# Editing a minibinder against NosL

The surface that the binder covered on NosL, a nitrous oxide reductase accessory protein from Acidobacteriota, spanned a helix near the end of the target sequence and the neighbouring strands and loops. It offered hydrophobic side chains, exposed backbone and several charged residues. No binder described here was made or assayed, so all structures and outcomes are computed predictions.

Target sequence: MRRLALVLKRRIALSALAVFFAGACSSVTPLPIHAGDLCFRCRRPIVDTRLAAQTIGGGLASNFRTPGCLAKYLADHPAEVNIVFVTDYASGKMLLAQSAVFVPTLDRDNGERDYIAFRDRAAANTEAMARQTSPVLWIDVLGQAKSDQRGN

Starting minibinder, 82 residues: MKISEGMKLEIEQKEDYLSVFVENASGKEFLFRIYEKNGYYGVSQIFKDADDPDVEEEILLNVFDTFDEAIDFIIRFAEKSQ

A model of the two together, with the target as the first chain:
Amino acid sequence: MRRLALVLKRRIALSALAVFFAGACSSVTPLPIHAGDLCFRCRRPIVDTRLAAQTIGGGLASNFRTPGCLAKYLADHPAEVNIVFVTDYASGKMLLAQSAVFVPTLDRDNGERDYIAFRDRAAANTEAMARQTSPVLWIDVLGQAKSDQRGN
Amino acid sequence: MKISEGMKLEIEQKEDYLSVFVENASGKEFLFRIYEKNGYYGVSQIFKDADDPDVEEEILLNVFDTFDEAIDFIIRFAEKSQ
């Protein structure tokens, strides 16, 4: 086995075998979320589906009322492996959480930190300006949920 | 760091992340990225299209407080995936 550290793109080009680990990835698509579906974390009904989020893992989909509620769930379950979808607030269409831009807000039900997801950066910037805040990425949302779990 | 017997792990520093290649004991191969941002470590899995190597999908799996936790997660992930 080679021990020389080489640049990744050369290893990818030389290692046709690296492609094999990608071949097990099937396209995962989100399942519809309907008004009245229960949030997996807080058990409250999902009223505004444009705010909703979803995990898919272990052959199951779990629905969440908001991106913040889902992020808090993941902070509490660090060993779980989930693909995460959020809803673009402007269109109501779901997308991968890492492809979205998030505008900080407060949860209308409990006053906790939460977010509105957008596919389009321009739409997110407009909303963030209206709320006197700045857009963040999914990794920042997860990091903040982890910090909030510790009482920071 | 507790690497399982028969597991191979390679780490390569890139400009903005660590690239982590793993081969588990069954010979199944995985590609991850570890991002350090604002005191947290984010872990993504990378999937490459079998027909077009320029096409890849990145799935952010979770964030961790420490590098050791991020690596331990990757090792456990690869172990559990037969």

In the starting model, the binder's fifth strand lay along this surface, with further contacts from nearby strands, a loop and the binder's helix. In each round, a script applied one or more edits to the current lead, meaning the best design so far.

1. The first round made D65G in the loop after the binder's fifth strand, where Asp65 rested against target Lys146 and formed a salt bridge with target Arg150. The predicted direction for binding was downward, and the starting design remained the current lead. The variant could not be placed reliably on the target. Glycine removes the charge and loosens the backbone, and either could have contributed.

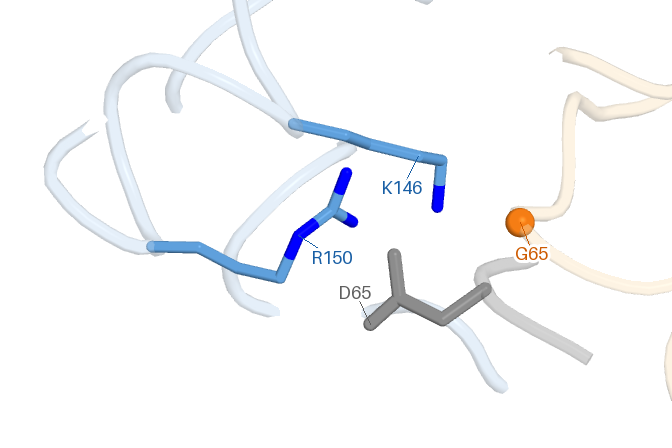
D65G beside target Lys146 and Arg150, with the old side chain in gray, the new residue in orange and target residues in blue. Dashes in these pictures mark polar contacts in a single prediction; the description keeps to bonds found in a majority of the models.

2. F77M changed a residue in the binder's helix, Phe77, which lay against target Val81. The computed effect on binding was strongly favorable, and the variant became the current lead. Met77 still touched Val81, but the binder shifted, and its Asn62 gained a hydrogen bond to the backbone of target Leu74. A flexible side chain in place of a rigid ring may have let the fifth strand settle more closely.

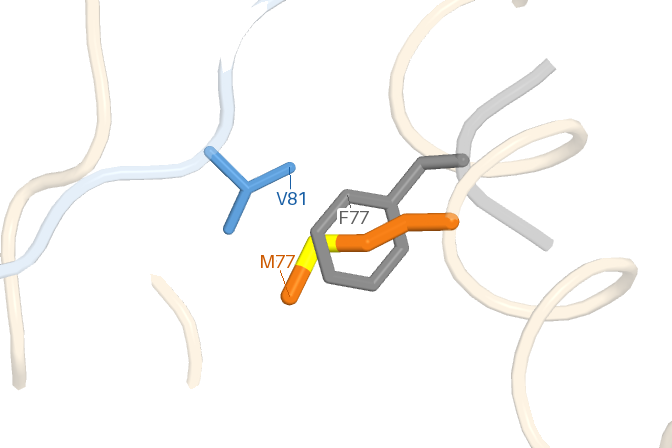
F77M beside target Val81.

3. This round combined I11V, I59N and N62A. Binder Ile11, in the first strand, grazed target Leu6. In the fifth strand, Ile59 sat against target Ile83 and Leu96, while Asn62 bonded to the backbone of target Leu74. After these edits, the binder showed a large predicted loss in affinity relative to the current lead, and all three were dropped. No dependable arrangement of the complex emerged. Putting a polar group on a hydrophobic patch and deleting a hydrogen bond are both plausible costs, but their effects could not be separated.

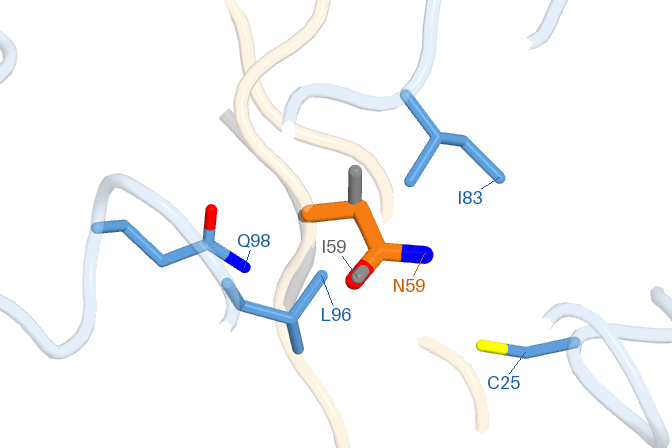
I59N with target Cys25, Ile83, Leu96 and Gln98.

4. V63L enlarged binder Val63, a fifth-strand residue in contact with target Leu142. The edit was expected to lower affinity sharply and was not kept. Modelling left the binder's position uncertain. Valine branches close to the backbone and suits strands well, whereas leucine reaches farther and may have crowded a closely fitted spot.

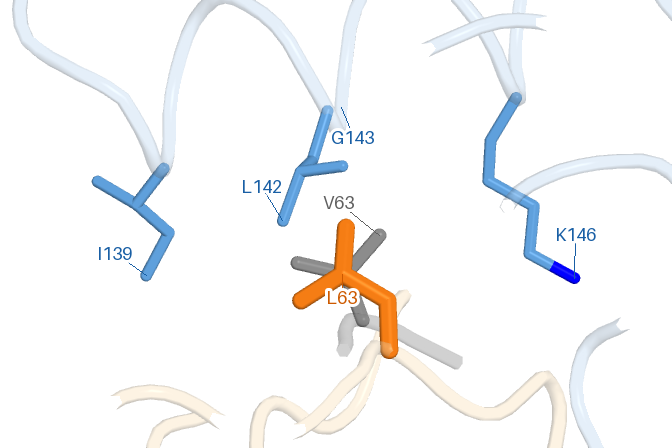
V63L with target Ile139, Leu142, Gly143 and Lys146.

5. Q13K, Y40F and L60M came together. Binder Gln13, in the first strand, had no lasting contact with the target. Tyr40, in the fourth, lay on target Gly143 and Lys146 and hydrogen-bonded to the backbone of target Ser147. Leu60, in the fifth, touched target Trp138 and Ile139. The binder bearing these edits outperformed the current lead in the predictions and replaced it. In the shifted complex, Lys13 stayed out of the interface, Phe40 covered target Gly143, Lys146 and Ser147, and Met60 reached target Gln98 as well as Trp138 and Ile139. Binder Asp65 also regained contact with target Lys146. Broader packing may have outweighed the lost hydrogen bond, although no single edit can take the credit.

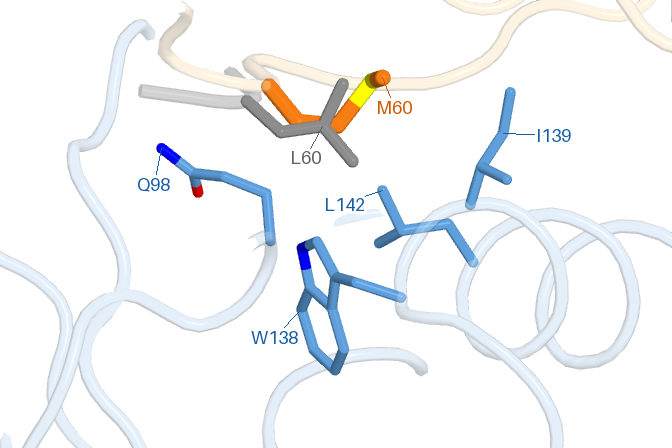
L60M with target Gln98, Trp138, Ile139 and Leu142.

6. N62M replaced the fifth-strand asparagine that hydrogen-bonded to the backbone of target Leu74. Predicted binding moved steeply downward, so Asn62 stayed. The model found no convincing placement for the variant. Methionine is longer and has no amide, which suggests that a hydrophobic chain could not substitute for this directed polar contact.

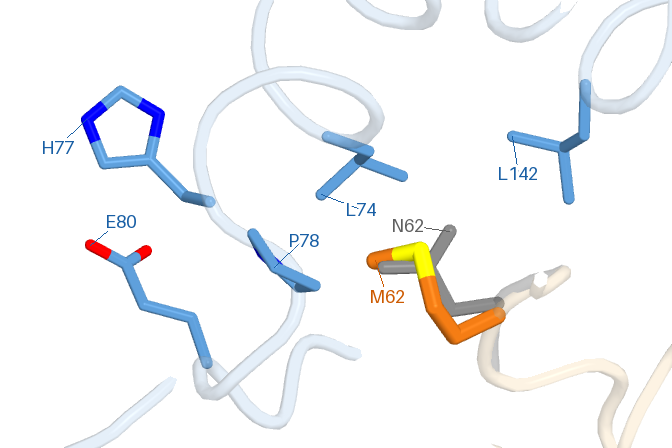
N62M with target Leu74, His77, Pro78, Glu80 and Leu142.

7. This round made N38Y, F40R and K48G. Binder Asn38, in a loop, only brushed target Asp140. In the fourth strand, Phe40 covered target Gly143, Lys146 and Ser147, and Lys48 lightly touched target Phe20. The computed effect was strongly unfavorable, and the edits were discarded. No trustworthy structure was available to explain it. Arg40 would bring positive charge near target Lys146 and Arg150 while removing a flat ring from the target helix, but the other two edits may also have mattered.

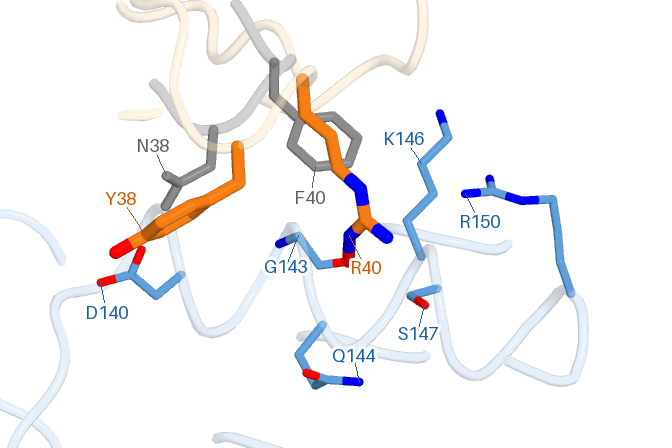
F40R and N38Y with target Asp140, Gly143, Gln144, Lys146, Ser147 and Arg150.

8. E23K reversed the charge of binder Glu23, a second-strand residue with no persistent target contact. After the edit, the binder showed parity with the current lead in predicted affinity, and Glu23 was retained. The binder moved, but Lys23 found no partner either, probably because it lay too far from the target.

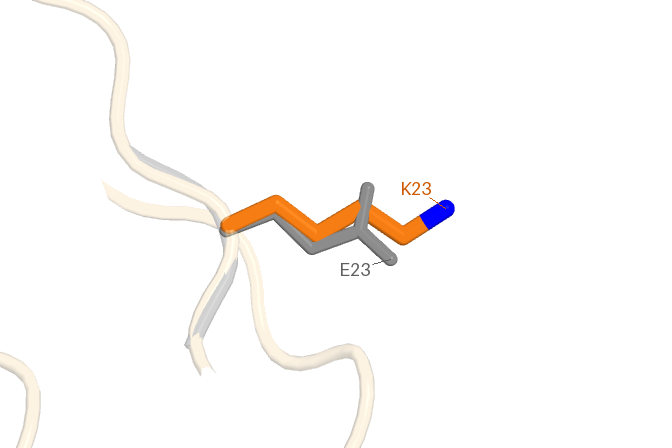
E23K, with no target residue near enough to draw.

9. D65L replaced the binder's loop aspartate, which leaned on target Lys146 and Arg150 and formed a salt bridge with the latter. The edit was expected to lower affinity greatly and was rejected. Leu65 touched target Lys146, Ser147 and Arg150 but could not pair charges. As the binder shifted, Phe40 reached target Asp140, Met60 made a backbone hydrogen bond to target Gln98, and Asn62 switched its bond from the backbone of target Leu74 to that of Pro78. Meanwhile, binder Ile59 lost target Leu96, and Met60 lost target Trp138. Since glycine also fared worse here, the negative charge probably helped to position the binder.

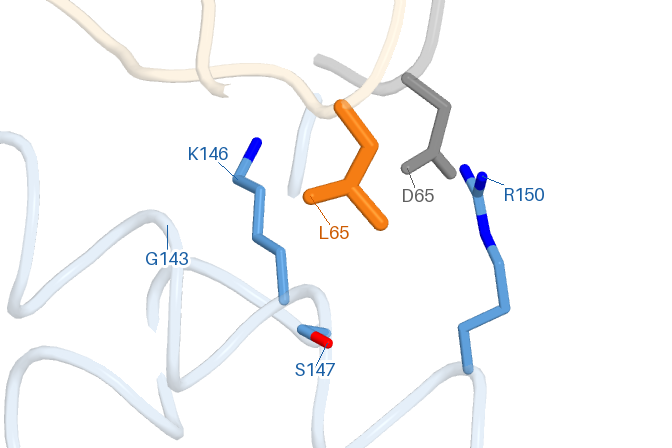
D65L with target Gly143, Lys146, Ser147 and Arg150.

10. I3V shortened Ile3, in a loop near the binder's amino terminus that had no stable hold on the target. The binder bearing I3V was predicted to perform like the current lead, which stayed in place. The modelled position changed, but Val3 also lacked a lasting contact, so the missing carbon presumably mattered little.

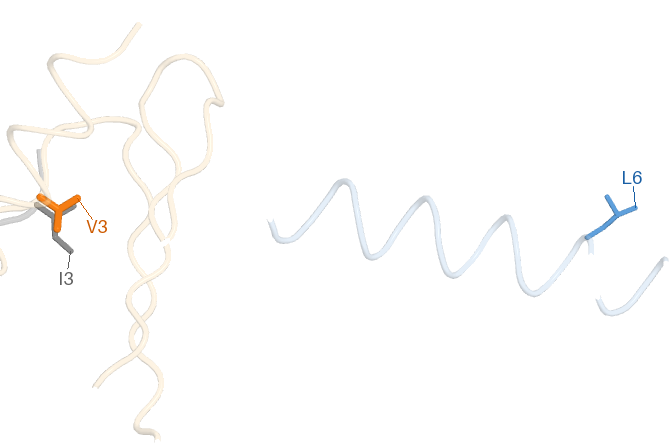
I3V with target Leu6.

11. N62D put a carboxylate in place of the amide of binder Asn62, the hydrogen-bond partner of the target's Leu74 backbone. The predicted direction for binding was sharply downward, and the edit was dropped. Asp62 formed a salt bridge with target Lys146 instead. In the rearranged complex, binder Asn38 hydrogen-bonded to target Asp140, and binder Val63 touched target Ile139 and made a backbone hydrogen bond to Lys146. However, binder Phe64 left target Pro78, and Asp65 no longer rested on Lys146. Like alanine and methionine, charged aspartate cannot donate a side-chain hydrogen bond. That shared lack is the likeliest reason for the loss, which the new contacts did not offset.

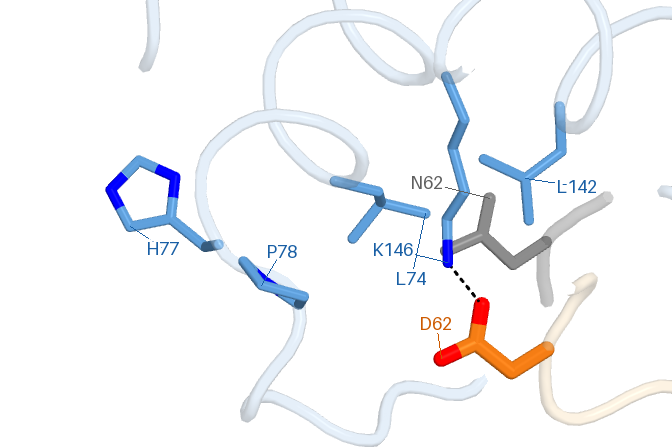
N62D with target Leu74, His77, Pro78, Leu142 and Lys146.

12. Y41F removed the hydroxyl from binder Tyr41, a fourth-strand residue with no regular partner on the target. There was essentially no computed effect on binding, and Tyr41 was kept. Despite a shift of the binder, Phe41 stayed uninvolved. Adjacent side chains in a strand point to opposite faces, which may explain why position 40 met the target and position 41 did not.

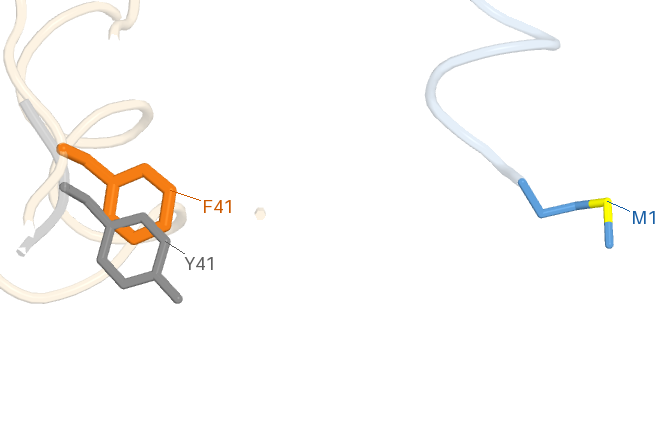
Y41F with target Met1.

13. L61Y introduced a ring into the binder's fifth strand, where Leu61 only skimmed target Leu74, Val81 and Asn82. After the edit, the binder showed a predicted gain in affinity and became the current lead. Its position adjusted, and Tyr61 settled against Val81. The larger side chain probably filled space that leucine had left open, beside the contacts made by binder Phe73 and Met77.

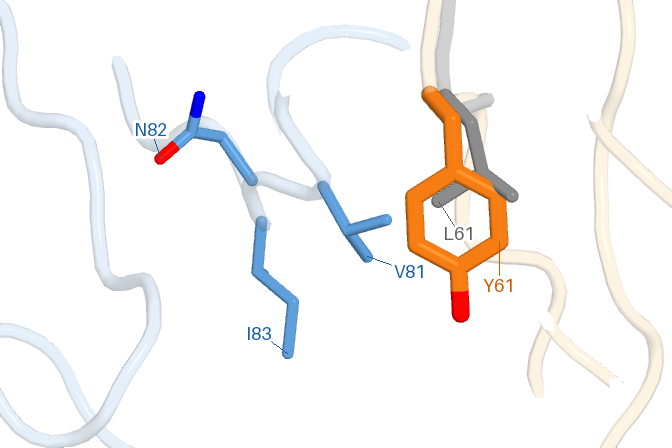
L61Y with target Val81, Asn82 and Ile83.

14. Q82E added a negative charge at the binder's terminal Gln82, which made no sustained contact with the target. The edit was expected to leave affinity about intact and was not carried forward. The binder moved, but Glu82 remained clear of the target, apparently with no charge close enough to pair with.

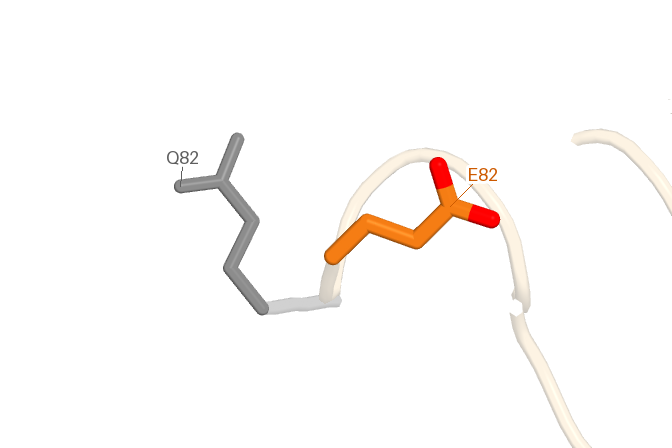
Q82E, with no target residue near enough to draw.

15. K37R altered binder Lys37, in the third strand, which lay against target Ile139 and formed a salt bridge with target Asp140. The binder bearing K37R performed like the current lead in the predictions, so Lys37 stayed. Arg37 preserved both interactions through a shift of the complex, suggesting that either long, positive side chain could serve.

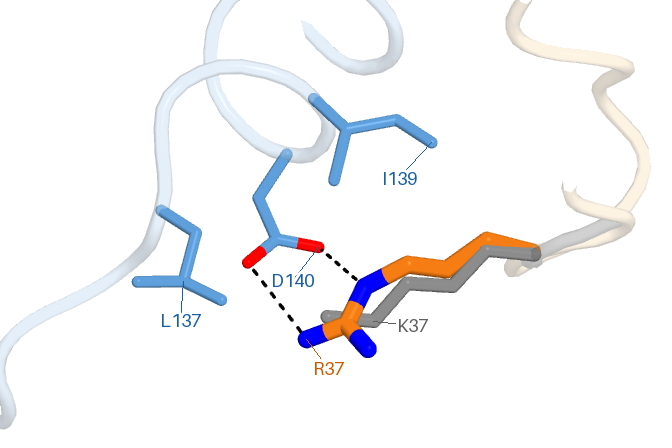
K37R with target Leu137, Ile139 and Asp140.

16. R76K changed Arg76, in the binder's helix, which had only glancing contact with target Pro78 and Ala79. Predicted binding moved in neither direction to any clear extent, and the current lead was retained. The binder shifted, and Lys76 held no lasting contact, so the arginine's light touch had probably contributed little.

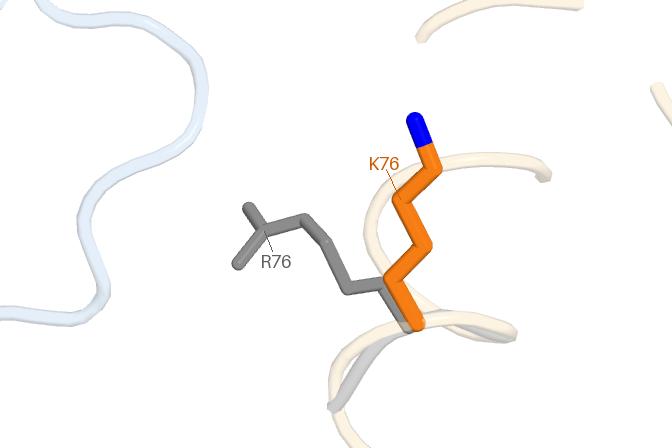
R76K, with no target residue near enough to draw.

The best design overall came from round 13 and carried Q13K, Y40F, L60M, L61Y and F77M. It was predicted to bind far better than the starting design, and its interface was modelled with confidence.

Final sequence: MKISEGMKLEIEKKEDYLSVFVENASGKEFLFRIYEKNGFYGVSQIFKDADDPDVEEEIMYNVFDTFDEAIDFIIRMAEKSQ

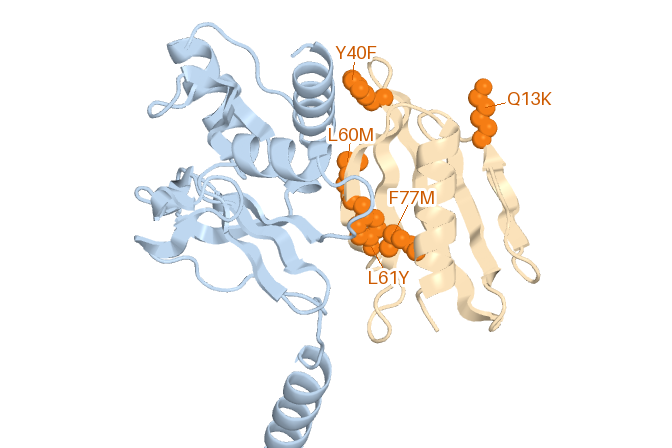
The final complex, with the target in pale blue, the binder in pale orange and the side chains that differ from the start as orange spheres.

For this target, the predictions favored an interface centred on the binder's fifth strand. There, Glu57 touched target Leu96, the Glu58 backbone bonded to target Gln98, Ile59 covered target Ile83 and Leu96, and Phe64 met target Pro78. Met60 spread across target Gln98, Trp138, Ile139 and Leu142. Position 62 called for asparagine, apparently as a donor to the backbone of target Leu74, and position 63 suited a compact valine against target Leu142. Around target Val81, single edits supported an aromatic tyrosine at binder position 61 and a flexible methionine at 77, alongside Phe73.

Along the target helix, the predictions favored complementary charges: lysine or arginine at binder position 37 for target Asp140, and aspartate at 65 for target Arg150. Binder Tyr35 rested on target Ile139, and Phe40 lay over target Gly143, although Phe40 and Met60 were supported only as part of a combined change. The predictions argued against replacing Asn62 or Asp65 and against enlarging Val63 to leucine. Less certainly, because other edits accompanied them, they disfavored a polar residue at 59 and a positive one at 40. Single edits away from the interface made little predicted difference.